Editing an antibody Fv against cysteine-rich CPXCG

The target is cysteine-rich CPXCG from Sulfurospirillum.

Target sequence (residues cited without a prefix): MNHTLFDKTITCPYCWESFSIFIEPSLELGECYVEDCYVCCRPMEIYIASKDDDLIEIRIQRIEGNAF

Starting Fv (heavy chain H: and light chain L:, each numbered sequentially): VH: QVQLVQSGAEVKKPGSSVKVSCKASGYTFSSRAIHWVRQAPGQGLEWIGYILLAYDDIEYNQNFKDKATITADESTNTAYMELSSLRSEDTAFYFCARRHPTLDYWGQGTTVTVSS VL: DIQLTQSPSSLSASVGDRVTMSCKSSQSLLEFEGFANLFAWYQQKPGKAPKLLIYWVDTLQSGVPSRFSGSGSGTDFTLTISSLQPEDIATYYCHQDQSGYTFGGGTKLEIK

Folding the sequences together gives this model.
């Protein structure tokens, strides 16, 4: 496996627990995938918001948005 | 290409019901929610509810909980919204929309007119 | 649910003008590193469905002209059209789906 896996500390938008996830380096700018929260099992949408050299910025939202 | 095509205009009498359809194409239907939004004549936009089949998730605006019933048929890629006990105040345009990352593709709208 | 108040309710400008309109939320929208801020702008022409212009406060939807931009944070958000075109006649709605799914009352934009 020749890809560098990126560890990102994220916070679940449903349960507010923080943990690390692996971001596949091969994902392109603007791509989205769904990851179930390790703690609450709810689906988080993870978007690649910017990709610059070895830096990846992501944006996370609930699959249906909303509510506090 | 994502497309949402809604059923045609309806003219209904008070007390009756109506079922509006929204046929989706161009994406995996069950993987994204279909939301319903209404717009009374000359008014703004009001969210009704959504259905997301992949997670058996259906949610309603509290104001529509006793008015609207949202269903879907994955075999035909079609979402439905039924409005019951129609009143003149239910006269509006009704839109379906897909969410990815917010309401990005909308149906053309269905006019429901409730009159005596 | 978070309520959104748009101002002005109507606005008139000339082709080529820079146009701004405002949306104010009743509560601060959540802003955390890595989270999408669930605030969007829509354009609606008479008899048509709304069209997504901007999501996540400032991200331009694919196919939307670059003269449209969004900005803001907390409770105060702005849609800007850098050089108004005749086809921009529409009503503009802000929207949030962080607490409820609510829309502003709209800003009707007309060309002088």

All structures and binding outcomes here were computed, and none was checked by experiment.

The first mutant, H:D57S in CDR-H2, left computed binding about level. The aspartate had only grazed E64, and serine made no lasting contact, so there was apparently little to lose. The starting design remained the incumbent, the best design so far and the parent of the next mutant.

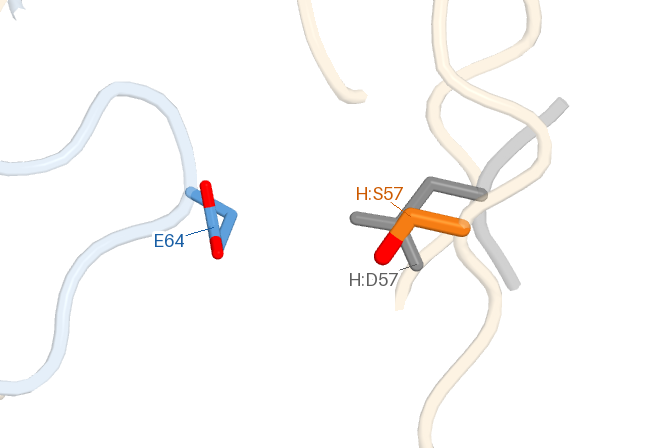
H:D57S is shown near E64, with the old side chain gray, the new one orange and target residues blue. These views use one predicted model apiece and draw its polar contacts as dashes; the text counts only contacts that most of the models share.

With H:D57K and the CDR-L2 edit L:W56L, predicted affinity decreased sharply. The mutant could not be placed reliably on the target, so its contacts were unknown. L:W56 had rested against Y47 and R59 and hydrogen-bonded to Q61. Leucine lacks both the broad ring and its hydrogen-bond donor, a plausible cause, although the lysine may have contributed.

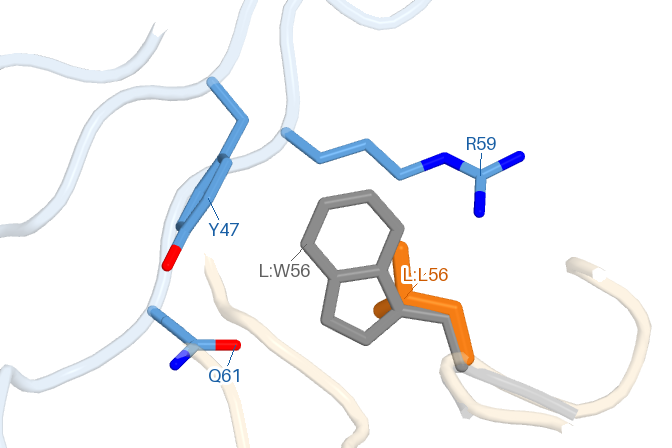
L:W56L is shown with Y47, R59 and Q61, the mutant laid onto the incumbent's pose.

The single CDR-L1 edit L:F35L outperformed the incumbent in silico. Phenylalanine had touched T11, P13 and W16, while leucine kept only the last two. Backbone hydrogen bonds in CDR-L3 also changed, with L:D97 gaining one to R62 and L:Q98 losing one to A67. A smaller, more flexible hydrophobic side chain may have fitted this patch more comfortably. L:F35L was carried forward.

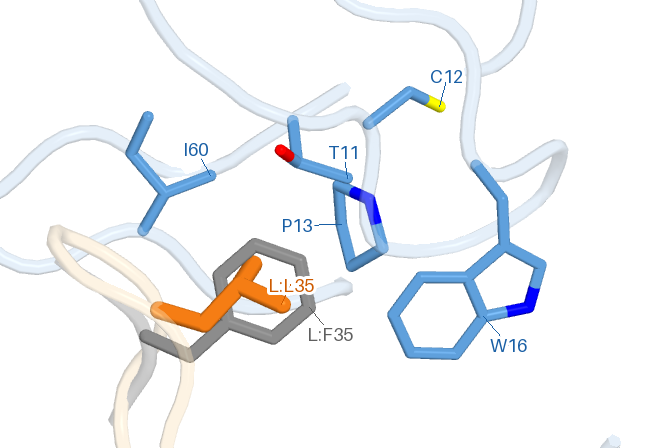
L:F35L is shown with T11, C12, P13, W16 and I60.

Pairing H:Y55H in CDR-H2 with the reversion L:L35F sent computed binding far down. Histidine kept the tyrosine's contact with P43 but lost I63. Phenylalanine regained T11, while L:D97 lost its bond to R62. The reversion undid a known gain in the predictions, and the smaller, more polar histidine may have added to the cost.

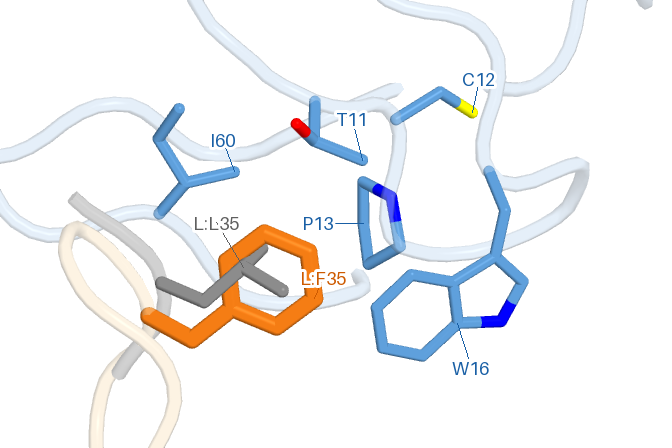
L:L35F is shown with T11, C12, P13, W16 and I60.

Predicted affinity increased with H:P101A in CDR-H3 and L:G34N in CDR-L1. Alanine preserved the proline's packing against Y47 and backbone hydrogen bond to Q61, and added a backbone bond to Y47. Asparagine kept the glycine's backbone pairing with I60, while also touching I58 and hydrogen-bonding to the backbone of T9. Nearby, H:R32 gained a hydrogen bond to Y47. Either edit could have driven the gain, and both entered the incumbent.

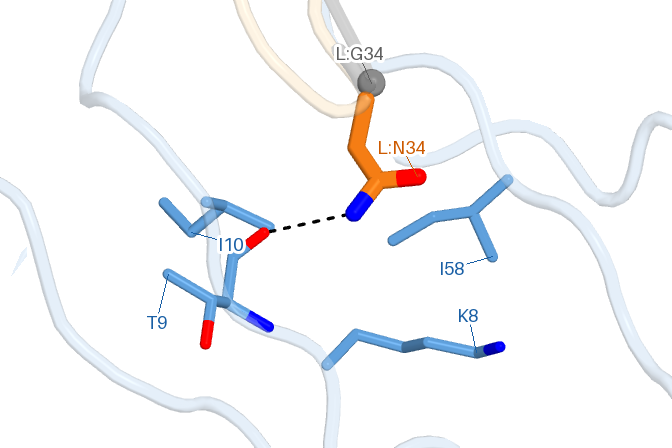
L:G34N is shown with K8, T9, I10 and I58.

The double reversion L:N34G and L:L35F was far inferior by the score. Glycine retained the I60 pairing but gave up T9 and I58. Phenylalanine spread across T11, P13, W16, I60 and F68, yet the pose shifted, and H:R32 and H:H100 lost their contacts with Y47. The wider reach of one side chain did not make a better interface overall.

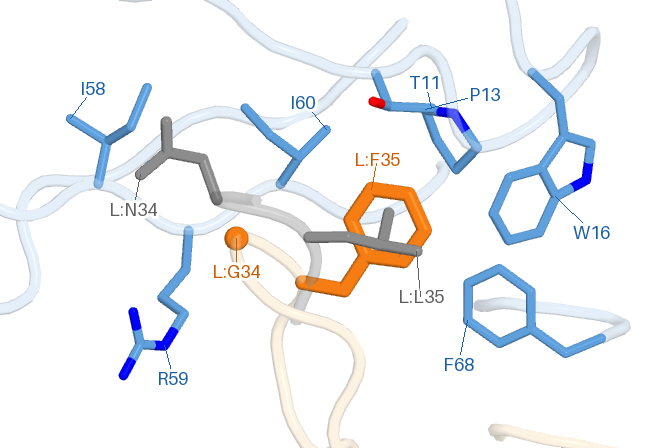
L:L35F and L:N34G are shown with T11, P13, W16, I58, R59, I60 and F68.

H:R99Y in CDR-H3, combined with L:E33Y in CDR-L1, underperformed in silico. The heavy-chain tyrosine stayed against E64 and traded arginine's hydrogen bond to the I63 backbone for one to Q61. The light-chain tyrosine lay against T9, I10 and S18 and paired its backbone with T11, where glutamate had made only glancing contact. Removing a positive charge beside E64, and losing the bond from H:R32 to Y47, may have outweighed those additions.

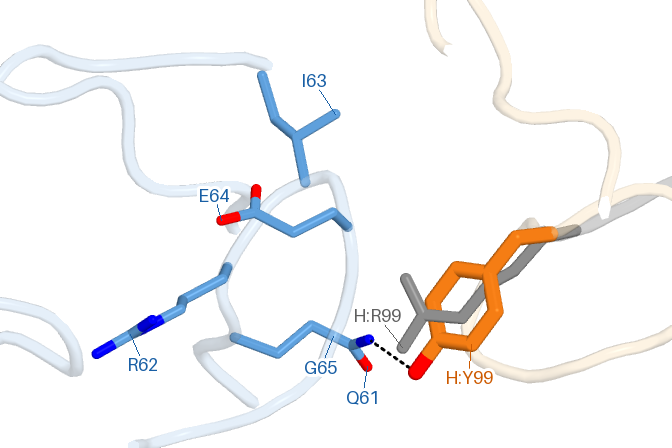
H:R99Y is shown with Q61, R62, I63, E64 and G65.

Computed binding went down steeply for L:E33K with L:N34P. Lysine settled against W16, and proline touched T11 but lost all of asparagine's contacts with T9, I58 and I60. L:A36 also lost its backbone bond to I60. Proline has no amide hydrogen and restricts the backbone, so it probably disrupted the loop's pairing with this target strand.

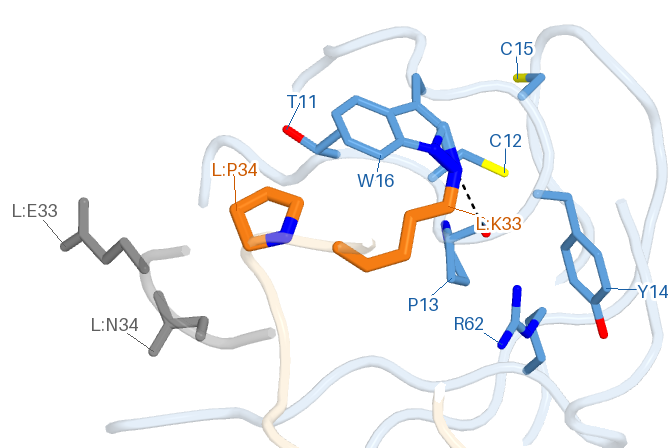
L:N34P and L:E33K are shown with T11, C12, P13, Y14, C15, W16 and R62, the incumbent laid onto the new pose.

Two other CDR-L1 edits, L:L35H and L:L38W, together caused a large decrease in predicted affinity. Histidine left the leucine's place beside P13 and hydrogen-bonded to R59. Tryptophan merely brushed Q61 and G65, whereas leucine had packed against Q61. L:N34 lost its bonds to T9 and I60, suggesting that the polar ring, the added bulk or both had displaced the loop.

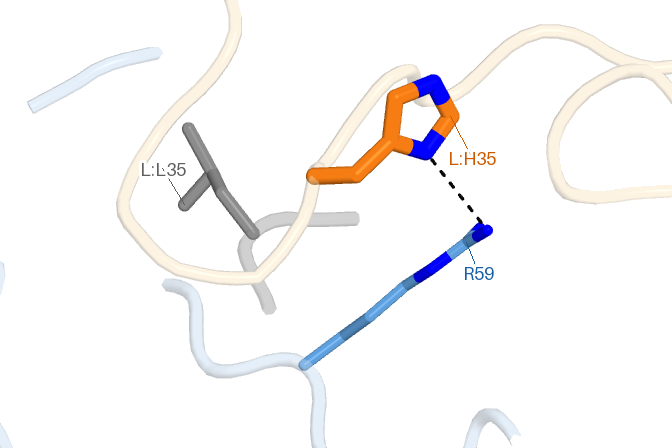
L:L35H is shown with R59, the incumbent laid onto the new pose.

The CDR-H3 mutant carrying H:R99N and H:A101I was inferior by the score. The short, neutral asparagine made no sustained contact where arginine had reached I63 and E64. Isoleucine still touched Y47 and bonded to Q61 through its backbone, but lacked alanine's backbone bond to Y47. Either loss could explain the result.

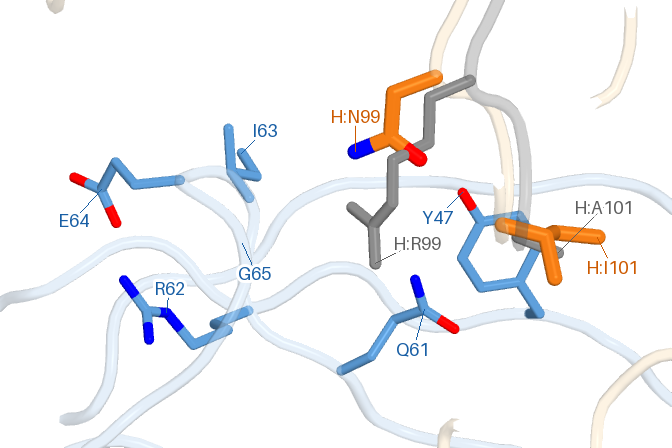
H:R99N and H:A101I are shown with Y47, Q61, R62, I63, E64 and G65.

When L:A36P in CDR-L1 was joined by L:D97Y in CDR-L3, computed binding went down. Proline touched R59 in place of Q61 and lost alanine's backbone bond to I60, and L:N34 lost its bond to T9. Both residues at L:97 made only faint contact, aspartate with G65 and N66 and tyrosine with Q61. The weakened strand pairing was the likelier cause.

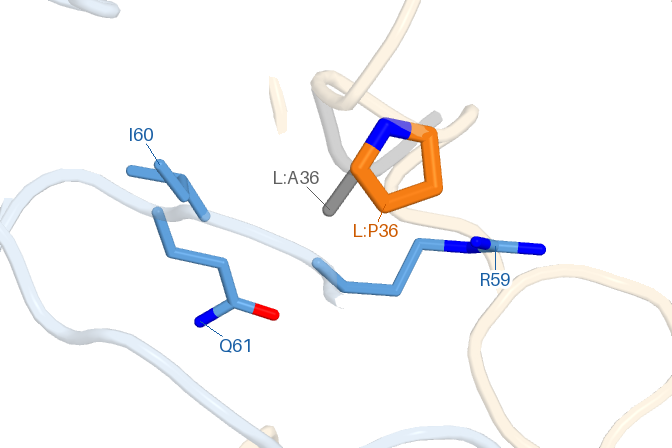
L:A36P is shown with R59, I60 and Q61.

H:A101M with the CDR-L3 edit L:Q98V underperformed badly in silico. Methionine reached C32 as well as Y47, and its backbone bonded to E45 and Q61 instead of Y47 and Q61. Valine skimmed N66 and F68, much as glutamine had skimmed G65. L:A36 lost its packing against Q61, and L:Y101 against G65. Added bulk may have altered the fit, but the contacts did not clearly explain so large a drop.

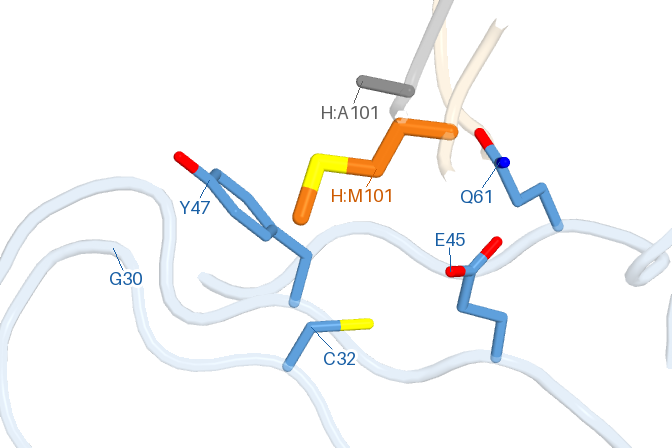
H:A101M is shown with G30, C32, E45, Y47 and Q61.

The neighboring CDR-L1 edits L:F32G and L:E33H proved superior by the score. Glycine gave up phenylalanine's contact with W16, which L:L35 now picked up. Histidine packed against T9 and I10 and formed backbone hydrogen bonds with T11, residues that glutamate had hardly engaged. Glycine's flexibility may have helped the loop settle along that strand. Tyrosine at L:33 had made similar contacts in a losing mutant, however, so histidine could not be credited alone. Both edits joined the incumbent.

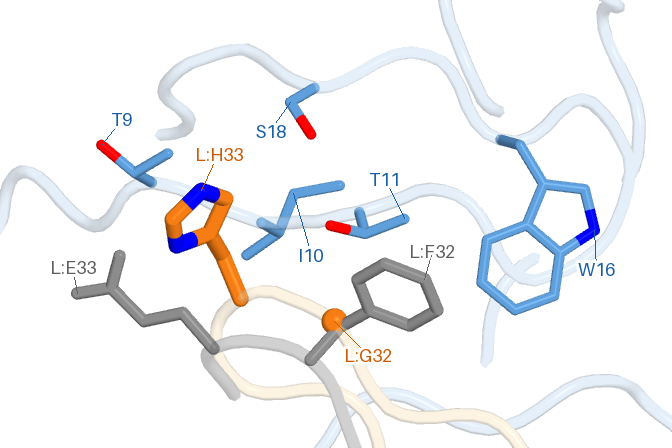
L:E33H and L:F32G are shown with T9, I10, T11, W16 and S18.

Predicted affinity decreased with L:L35Y and the CDR-L3 edit L:Y101W. Tyrosine at L:35 kept P13 and W16 but lost the leucine's contact with I60. L:Y101 had hydrogen-bonded to E64 and the backbone of G65, while tryptophan only grazed E64. The larger ring, lacking a hydroxyl, apparently could not replace those bonds.

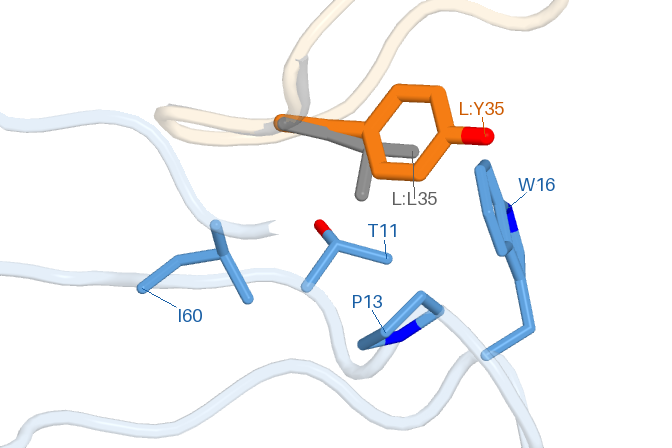
L:L35Y is shown with T11, P13, W16 and I60.

The CDR-H2 pair H:Y50P and H:Y55F brought computed binding down. Proline lost the packing that H:Y50 had provided against E64, whereas phenylalanine preserved the contacts of H:Y55 with I63 and F68. This pointed toward the proline, which may also have strained the local backbone.

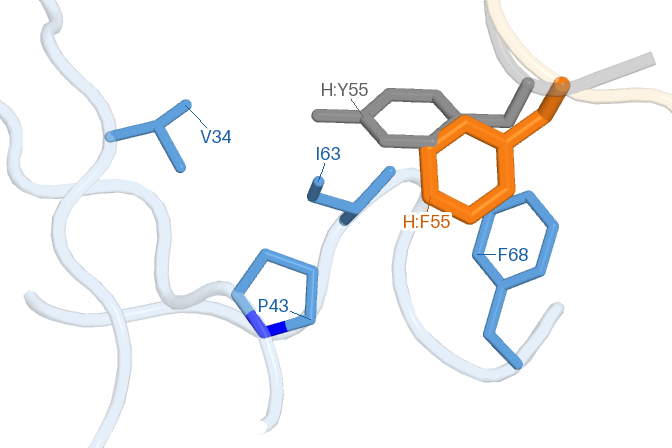
H:Y55F is shown with V34, P43, I63 and F68.

L:G32Y together with L:L35F was markedly inferior by the score. Tyrosine hydrogen-bonded to T11 and packed against T11 and W16, far more contact than glycine had made. Phenylalanine touched both residues too, keeping P13 but losing I60, and L:H33 lost its packing against T9 and I10. Two rings in the same patch may have crowded the loop away from the strand.

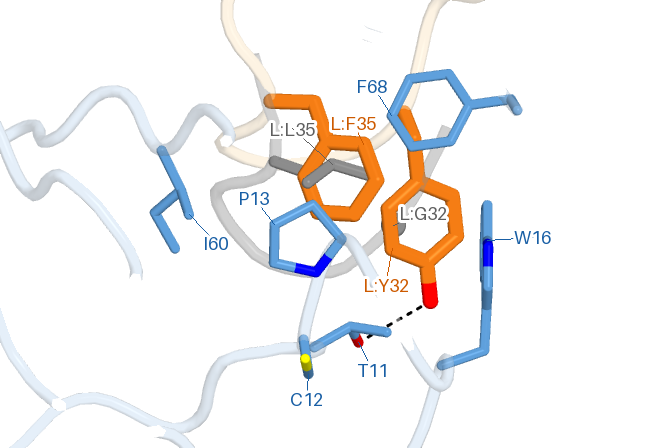
L:L35F and L:G32Y are shown with T11, C12, P13, W16, I60 and F68.

The best design overall carried H:P101A, L:F32G, L:E33H, L:G34N and L:F35L. It far outperformed the starting Fv in silico, and its interface was predicted with confidence.

Final sequence: VH: QVQLVQSGAEVKKPGSSVKVSCKASGYTFSSRAIHWVRQAPGQGLEWIGYILLAYDDIEYNQNFKDKATITADESTNTAYMELSSLRSEDTAFYFCARRHATLDYWGQGTTVTVSS VL: DIQLTQSPSSLSASVGDRVTMSCKSSQSLLEGHNLANLFAWYQQKPGKAPKLLIYWVDTLQSGVPSRFSGSGSGTDFTLTISSLQPEDIATYYCHQDQSGYTFGGGTKLEIK

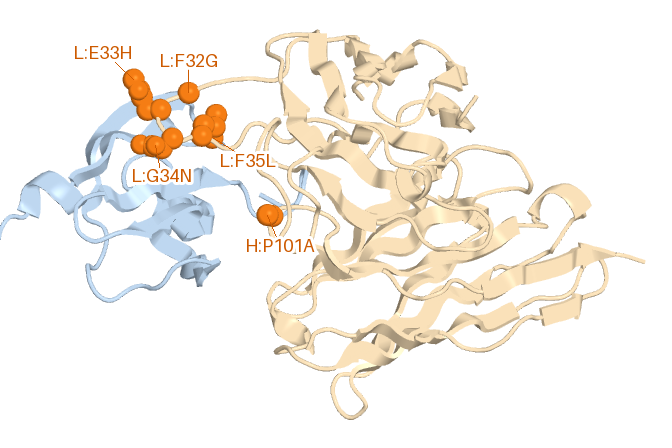
The whole final complex is shown with the target pale blue, the binder pale orange and the side chains that differ from the start as orange spheres.

Against this target, the predictions favored a CDR-L1 whose backbone bonded to two strands, through L:H33 at T11 and through L:N34 and L:A36 at I60. The preferred combination had glycine at L:32, an asparagine at L:34 that also reached T9, and a moderately sized hydrophobic leucine at L:35 against P13, W16 and I60. Leucine over phenylalanine there was the only gain traced to a single edit.

Around Y47, the favored design used a small H:A101, the broad ring of L:W56 and a positively charged H:R32 that formed a salt bridge with E45. E64 was met by the charge of H:R99, hydrogen bonds from H:H35 and L:Y101, and packing from H:Y50, while the aromatic H:Y55 covered I63 and F68.

The predictions disfavored mutants with proline at L:34, L:36 or H:50, rings at L:35, bulk at H:101 or L:38, or replacements for H:R99, L:W56 or L:Y101, although most of this evidence came from paired edits. Extra side-chain contacts were generally not favored when they came at the expense of the backbone bonds to the target's strands.